The target was a STAS domain-containing protein from Desulfobacterales.

Target sequence: MEISVLQEKDTVYFVVGGDIDERGADMLTNQFRELTVKAAVTNLILDFKSVAYIGSSGIGAIILFYKKLAQSGGSISIRNVSKEIYDLLSDLDINKIIRIYSA

Starting binder sequence: PNKKRKWEVNDELLIRILIKLYKKLVEELKKEGMSPEEIEEIAEEKLYQWFIIVFEDYEEEFEEN

Co-folded model of the target and the binder:
């Protein structure tokens, strides 16, 4: 799994390439922590176009990002989500706290 | 004094989400063939970490007088 970071003003995109297992979740969390140290981020967008799987640790990381950004007035959303992952996240009620856009 | 109002709906929803996520984690660990002891240890630690992160402000209300 790799993460490409693209910043556009106060919006940051994490373009995720590959499956988000426990190691991927740690990589995402480390990238998020580095981002918040460097600058204030108003919006974080996770791009899941190349993501076929996300495990519980990855979803836990996303909830952490939501909570931390909400505390500072920011937001998180997830884009390009496959039908399978959209259904998974919806079954867990993630779509009730984070906006999720299908591909 | 007014922080409490902002949390009420989100906190209840977040608790339900974390409980569902915990159940998903238990099922993942079962599919990997882990022993019940390993499952309990890993899943409880993850749930605890998730609760601490999500509800850290909850303890501030417990603070004082």
């Amino acid at each position: 799994m790799e993460i490409s970071v693209l910043q556009e003003k106060d919006t940051v995109y994490f373009v995720v390439g590959g499956d988000i297992d426990e190691r991927g979740a740690d990589m995402l969390t480390n990238q998020f922590r580095e981002l918040t140290v460097k600058a204030a981020v108003t919006n974080l967008i996770l791009d899941f176009k190349s993501v076929a799987y996300i495990g519980s640790s990855g979803i836990g990381a996303i909830i952490l990002f939501y909570k931390k950004l909400a505390q500072s007035g920011g937001s998180i959303s997830i884009r390009n989500v496959s039908k399978e992952i959209y259904d998974l996240l919806s079954d867990l009620d993630i779509n009730k706290i984070i906006r999720i856009y299908s591909a | 004094p007014n922080k409490k109002r902002k949390w009420e709906v989100n906190d209840e929803l977040l608790i339900r989400i974390l409980i569902k996520l915990y159940k998903k984690l238990v099922e993942e660990l079962k599919k990997e063939g882990m022993s019940p002891e390993e499952i309990e240890e890993i899943a409880e630690e993850k749930l605890y970490q998730w609760f601490i992160i999500v509800f850290e402000d909850y303890e501030e209300e417990f603070e004082e007088n």

All structures and binding effects below were computed, not measured, and would need confirming by experiment.

## Mutant 1

Binder isoleucine 53, which packed against target Leu64 from the second helix, was changed to methionine. The predicted verdict was no difference from the baseline, initially the starting design. Met53 kept the contact, suggesting that another hydrophobic side chain could serve.

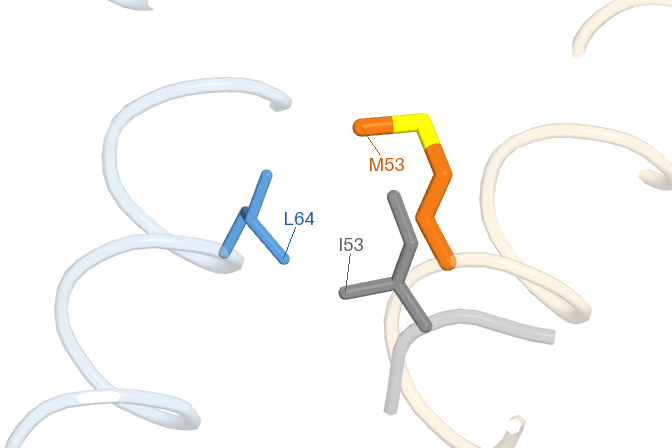
Isoleucine 53 to methionine beside target Leu64, with the old side chain gray, the new one orange and target residues blue. Dashes in these pictures mark polar contacts in a single prediction; some don't hold up in repeat predictions, and the text doesn't count them.

## Mutant 2

Binder leucine 21, lying against target Ser56 and Ile59 from the first helix, became tryptophan. The target was predicted to be engaged less well than by the baseline. Trp21 hydrogen-bonded to the Ser56 backbone and touched Ile59 and Gly60, but binder Trp50 lost Ser56 and gained Leu64. The large ring may have crowded its neighbor.

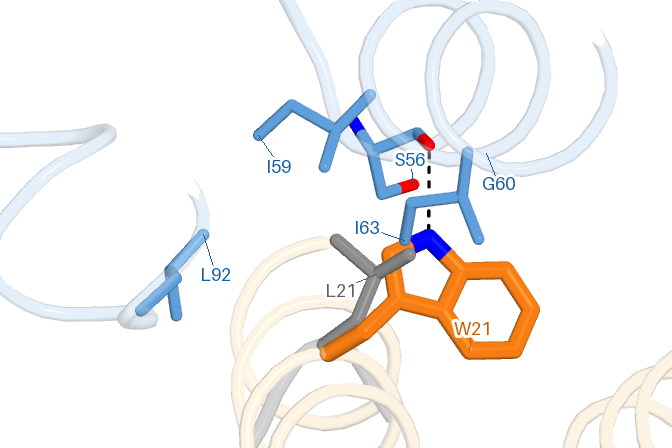
Leucine 21 to tryptophan, with target Ser56, Ile59 and Gly60.

## Mutant 3

Binder leucine 14 and lysine 20 both became glutamate. Leu14 had packed on target Tyr66 and Ile97, while Lys20 had touched Leu92, hydrogen-bonded to the Asp91 backbone and formed a salt bridge with Asp93. There was reason to expect weaker binding. Glu14 paired with target Lys67, but Glu20 only grazed Leu92. Lost packing and a negative charge near the aspartates could each have contributed.

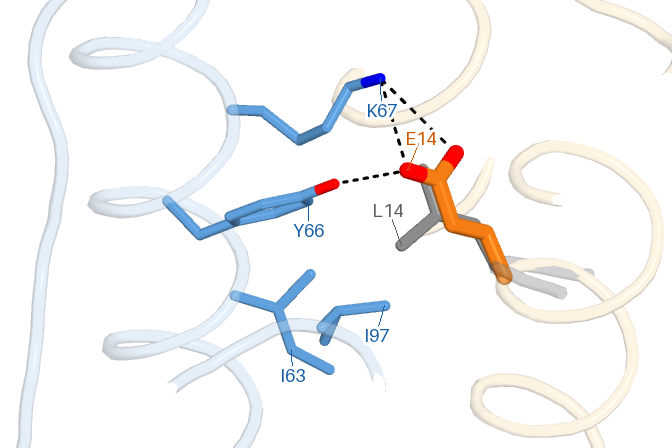
Leucine 14 to glutamate, with target Tyr66, Lys67 and Ile97.

## Mutant 4

Binder isoleucine 53, in contact with target Leu64, was shortened to valine. The mutant was predicted to match the baseline. Val53 still reached Leu64, so the extra carbon appeared dispensable.

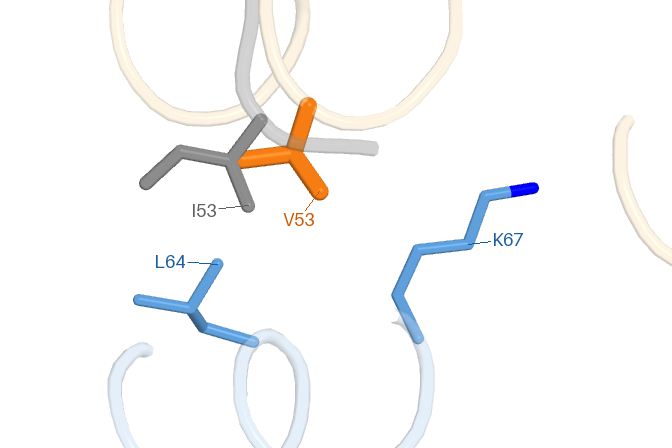
Isoleucine 53 to valine, with target Leu64 and Lys67.

## Mutant 5

Binder leucine 21 became phenylalanine and glutamate 28 became arginine. Leu21 had rested on target Ser56 and Ile59; Glu28 had packed on Gly55 and Ser56 and hydrogen-bonded to the serine's side chain and backbone. The pair was computed to be strongly unfavorable. No reliable bound arrangement emerged, so contacts could not explain the result.

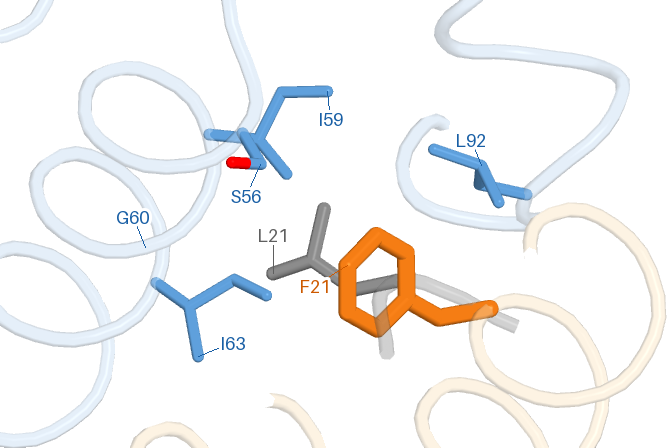
Leucine 21 to phenylalanine, with target Ser56, Ile59 and Gly60.

## Mutant 6

Binder leucine 18, which grazed target Ile63, became tyrosine, and glutamate 28, bonded to Ser56, became serine. Once these mutations were made, the predicted interaction was severely undermined. Neither new residue held a lasting contact, and binder Lys24 left target Ile59 and paired with Asp91. Serine was probably too short to replace glutamate, although the tyrosine may also have interfered.

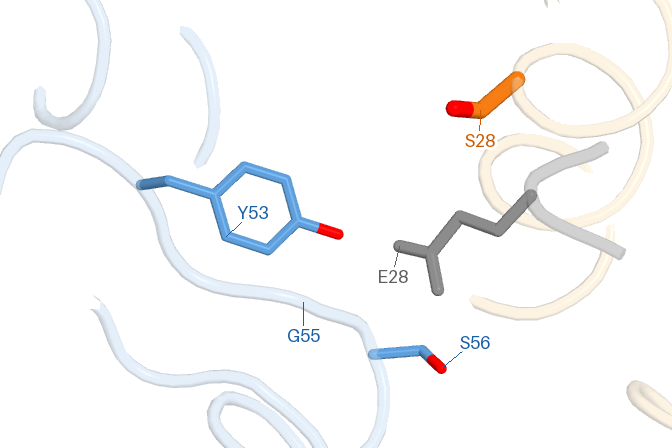
Glutamate 28 to serine, with target Tyr53, Gly55 and Ser56.

## Mutant 7

Binder lysine 24, which lay on target Ile59 and Leu88, became phenylalanine. The prediction came out better, and this mutant became the baseline. Phe24 kept those partners and added Gly55, Ser56 and Leu92, while binder Glu28 gained a hydrogen bond to target Tyr53. The ring likely filled this largely nonpolar patch more completely, without placing a charge in it.

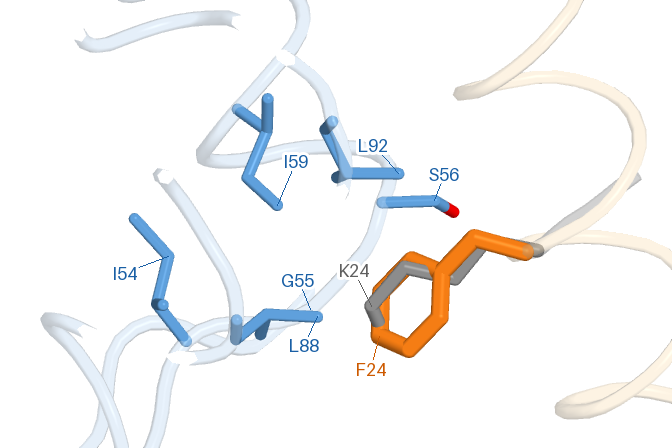
Lysine 24 to phenylalanine, with target Gly55, Ser56, Ile59, Leu88 and Leu92.

## Mutant 8

Binder phenylalanine 24, covering that patch, became methionine, and glutamate 28, bonded to target Tyr53 and Ser56, became aspartate. In the model, the target was engaged less well than by the baseline. Met24 retained the patch except for Ser56, whereas Asp28 made no stable contact. Aspartate kept the charge but apparently lacked the reach, though the ring's removal may have mattered too.

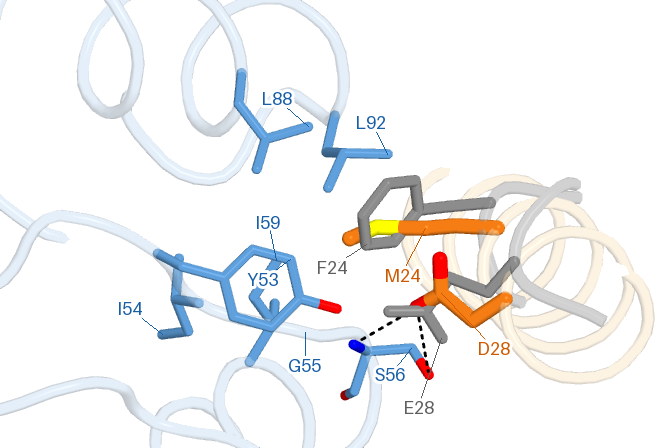
Phenylalanine 24 to methionine and glutamate 28 to aspartate, with target Tyr53, Ser56, Ile59 and Leu88.

## Mutant 9

Binder asparagine 10, a loop residue without a steady target partner, became glutamate. Binding was expected to be neither stronger nor weaker. Glu10 hydrogen-bonded to target Tyr66, a bond that perhaps offered little over hydrogen bonding to water.

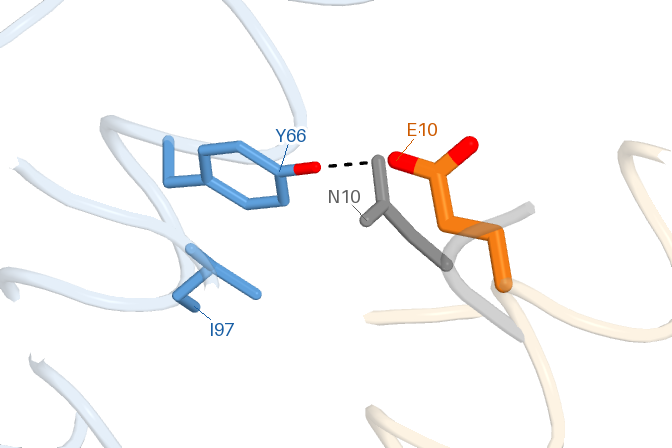
Asparagine 10 to glutamate, with target Tyr66 and Ile97.

## Mutant 10

Binder asparagine 10, still unpartnered, became aspartate, and leucine 18, now resting on target Ile63, became isoleucine. The mutant was computed to perform like the baseline. Asp10 bonded to target Tyr66 and binder Asp57 to target Gln71, while Ile18 lost Ile63. These changes were either minor or offset one another.

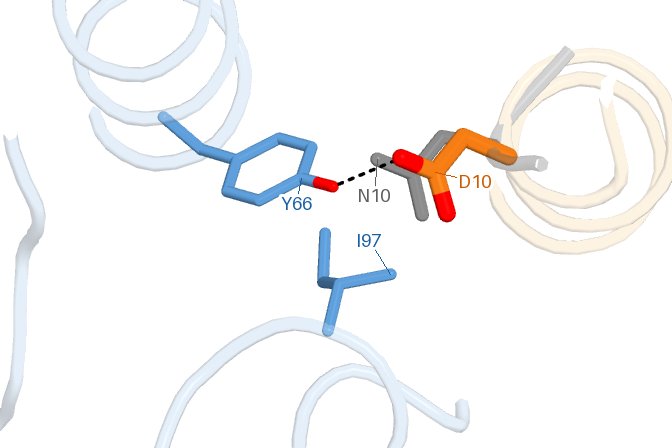
Asparagine 10 to aspartate, with target Tyr66 and Ile97.

## Mutant 11

Binder lysine 20, which contacted target Asp91 and Leu92 and formed a salt bridge with Asp93, became glutamine. No effect on binding was predicted. Gln20 packed on Leu92 and hydrogen-bonded to its backbone and to Asp93, suggesting that a long hydrogen-bond donor sufficed without a charge.

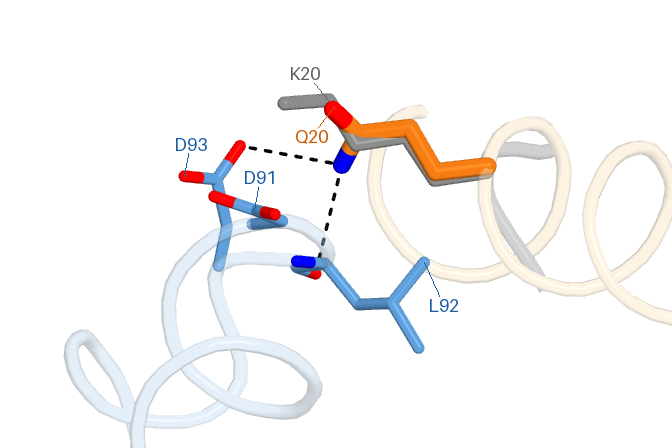
Lysine 20 to glutamine, with target Asp91, Leu92 and Asp93.

## Mutant 12

Binder isoleucine 17, packed on target Asp93 and Ile97, became tryptophan, and isoleucine 53, on target Leu64, became aspartate. With both mutations made, the modelled interaction was weakened. Trp17 spread over Ile63, Tyr66, Ile94, Ile97 and Ile98, but binder Lys20 lost its bond to the Asp91 backbone, and Asp53 barely reached Leu64. The bulky ring may have disturbed nearby contacts, or the carboxylate may have suited its nonpolar site poorly.

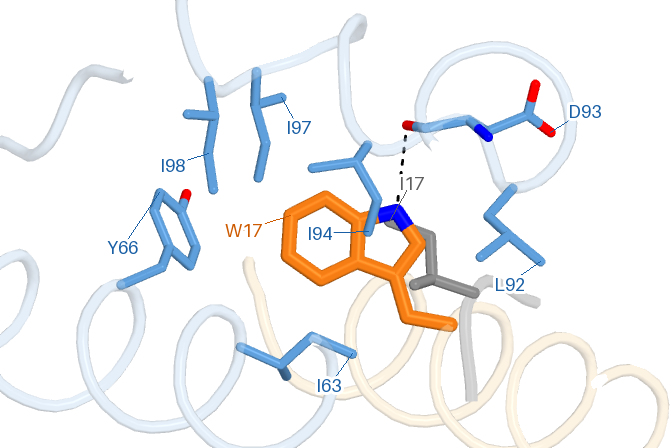
Isoleucine 17 to tryptophan, with target Ile63, Tyr66, Asp93 and Ile97.

## Mutant 13

Binder proline 1, which had no steady target contact, became serine, and leucine 14, then touching target Tyr66, became methionine. The computed verdict was better, and both mutations entered the baseline. Ser1 remained unengaged, while Met14 packed on Ile97 instead of Tyr66. Flexible methionine may have fitted better, but this exchange did not clearly explain the gain, and neither mutation was tested alone.

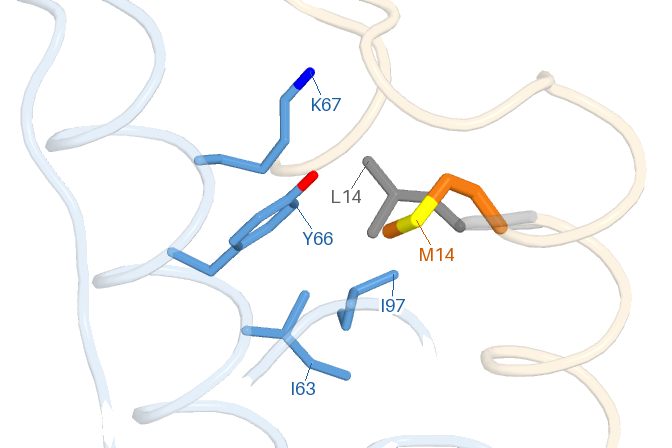
Leucine 14 to methionine, with target Tyr66 and Ile97.

## Mutant 14

Binder lysine 6, an unengaged loop residue, and leucine 13, packed on target Lys96 and Ile97, both became tyrosine. Predicted engagement of the target fell below the baseline's. Tyr6 found no partner, and Tyr13 kept only Lys96. Losing hydrophobic contact with Ile97 was a plausible cause.

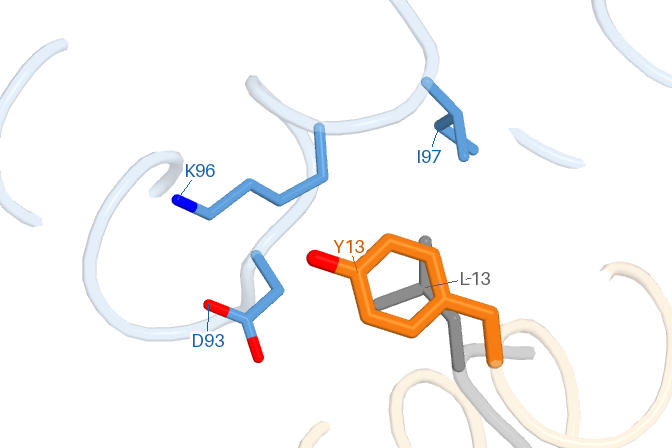
Leucine 13 to tyrosine, with target Lys96 and Ile97.

## Mutant 15

Binder leucine 25, resting on target Ser56, became asparagine, and glutamate 28, contacting Tyr53, Gly55 and Ser56, became lysine. Weaker binding was expected. Asn25 hydrogen-bonded to Ser56, but Lys28 retained only Tyr53, and binder Phe24 lost Gly55. Lysine cannot accept hydrogen bonds as glutamate does, and the asparagine evidently did not compensate.

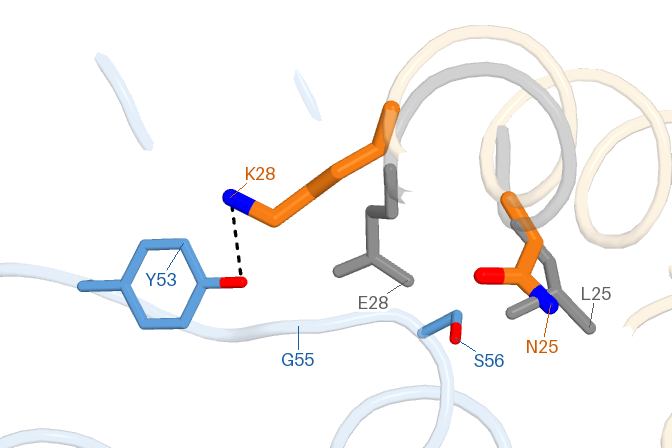
Leucine 25 to asparagine and glutamate 28 to lysine, with target Tyr53, Gly55 and Ser56.

## Mutant 16

Binder glutamate 8, a loop residue with no lasting contact, became glutamine, and lysine 20, bonded to target Asp91 and Asp93, became valine. The mutant was predicted to underperform the baseline. Gln8 stayed unengaged, Val20 touched only target Leu92, and binder Phe24 lost Leu92 as Leu21 gained it. Valine's inability to form side-chain hydrogen bonds was the likelier cause.

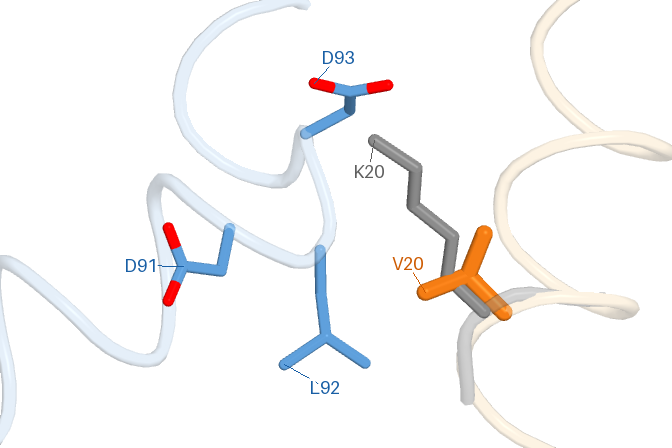
Lysine 20 to valine, with target Asp91, Leu92 and Asp93.

## Mutant 17

Binder lysine 23, in the first helix but without a steady target contact, became alanine. The computed effect was neutral. Ala23 also made no contact, consistent with a position outside the interface.

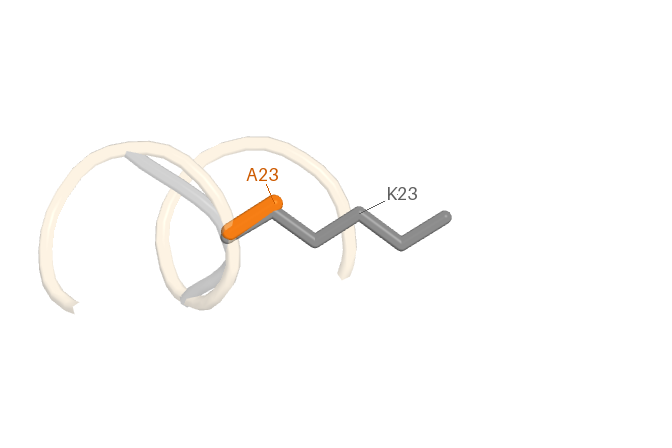
Lysine 23 to alanine, with no target residue near enough to draw.

## Mutant 18

Binder phenylalanine 62, in the second helix and clear of the target, became leucine. The predicted interaction was preserved. Leu62 likewise stayed clear, which probably explained the lack of effect.

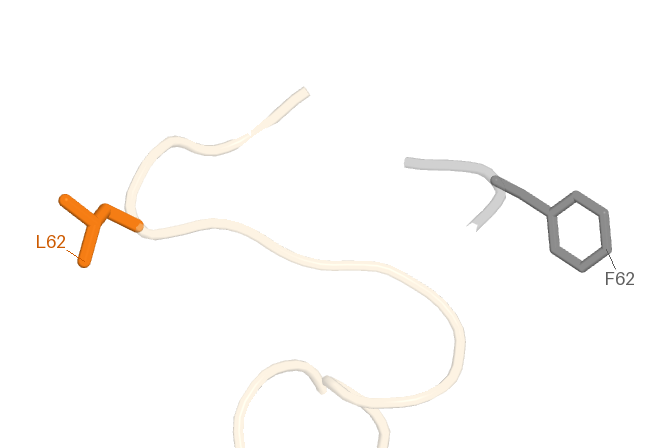
Phenylalanine 62 to leucine, with the old binder overlaid on the new pose and no target residue near enough to draw.

## Final design

The best design was mutant 13, carrying proline 1 to serine, leucine 14 to methionine and lysine 24 to phenylalanine. It was predicted to bind far better than the starting design, with a confidently modelled interface.

Final binder sequence: SNKKRKWEVNDELMIRILIKLYKFLVEELKKEGMSPEEIEEIAEEKLYQWFIIVFEDYEEEFEEN

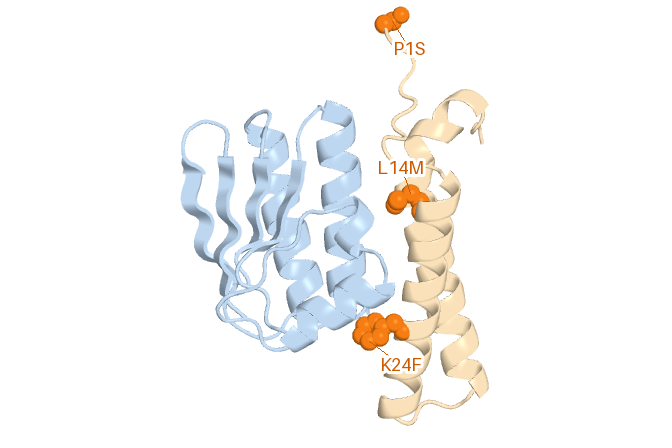
The final complex, with the target pale blue, the binder pale orange and side chains differing from the start as orange spheres.

The predictions favored a first binder helix combining nonpolar packing with well-placed hydrogen bonds. Phenylalanine at binder position 24, over target Ile59, Leu88 and Leu92, was the only gain traced to a single mutation. Glutamate was favored at 28, bonding to target Tyr53 and Ser56; every replacement fared worse, although each accompanied another mutation. Position 20 suited a long donor, lysine or glutamine, facing target Asp93. Aliphatic side chains were favored at 13, 14 and 17 around target Ile97, and leucine at 21 and 25 beside Ser56. On the second helix, Trp50 covered target Ser56 and Gly60, while position 53 accepted isoleucine, valine or methionine against Leu64.

The predictions argued against aromatic bulk at binder position 21 and shorter or positive residues at 28. Paired mutations also cautioned against aromatics at 13, 17 and 18, acids at 14, 20 and 53, and valine at 20. The substitutions tried at 10, 23 and 62 made no appreciable predicted difference.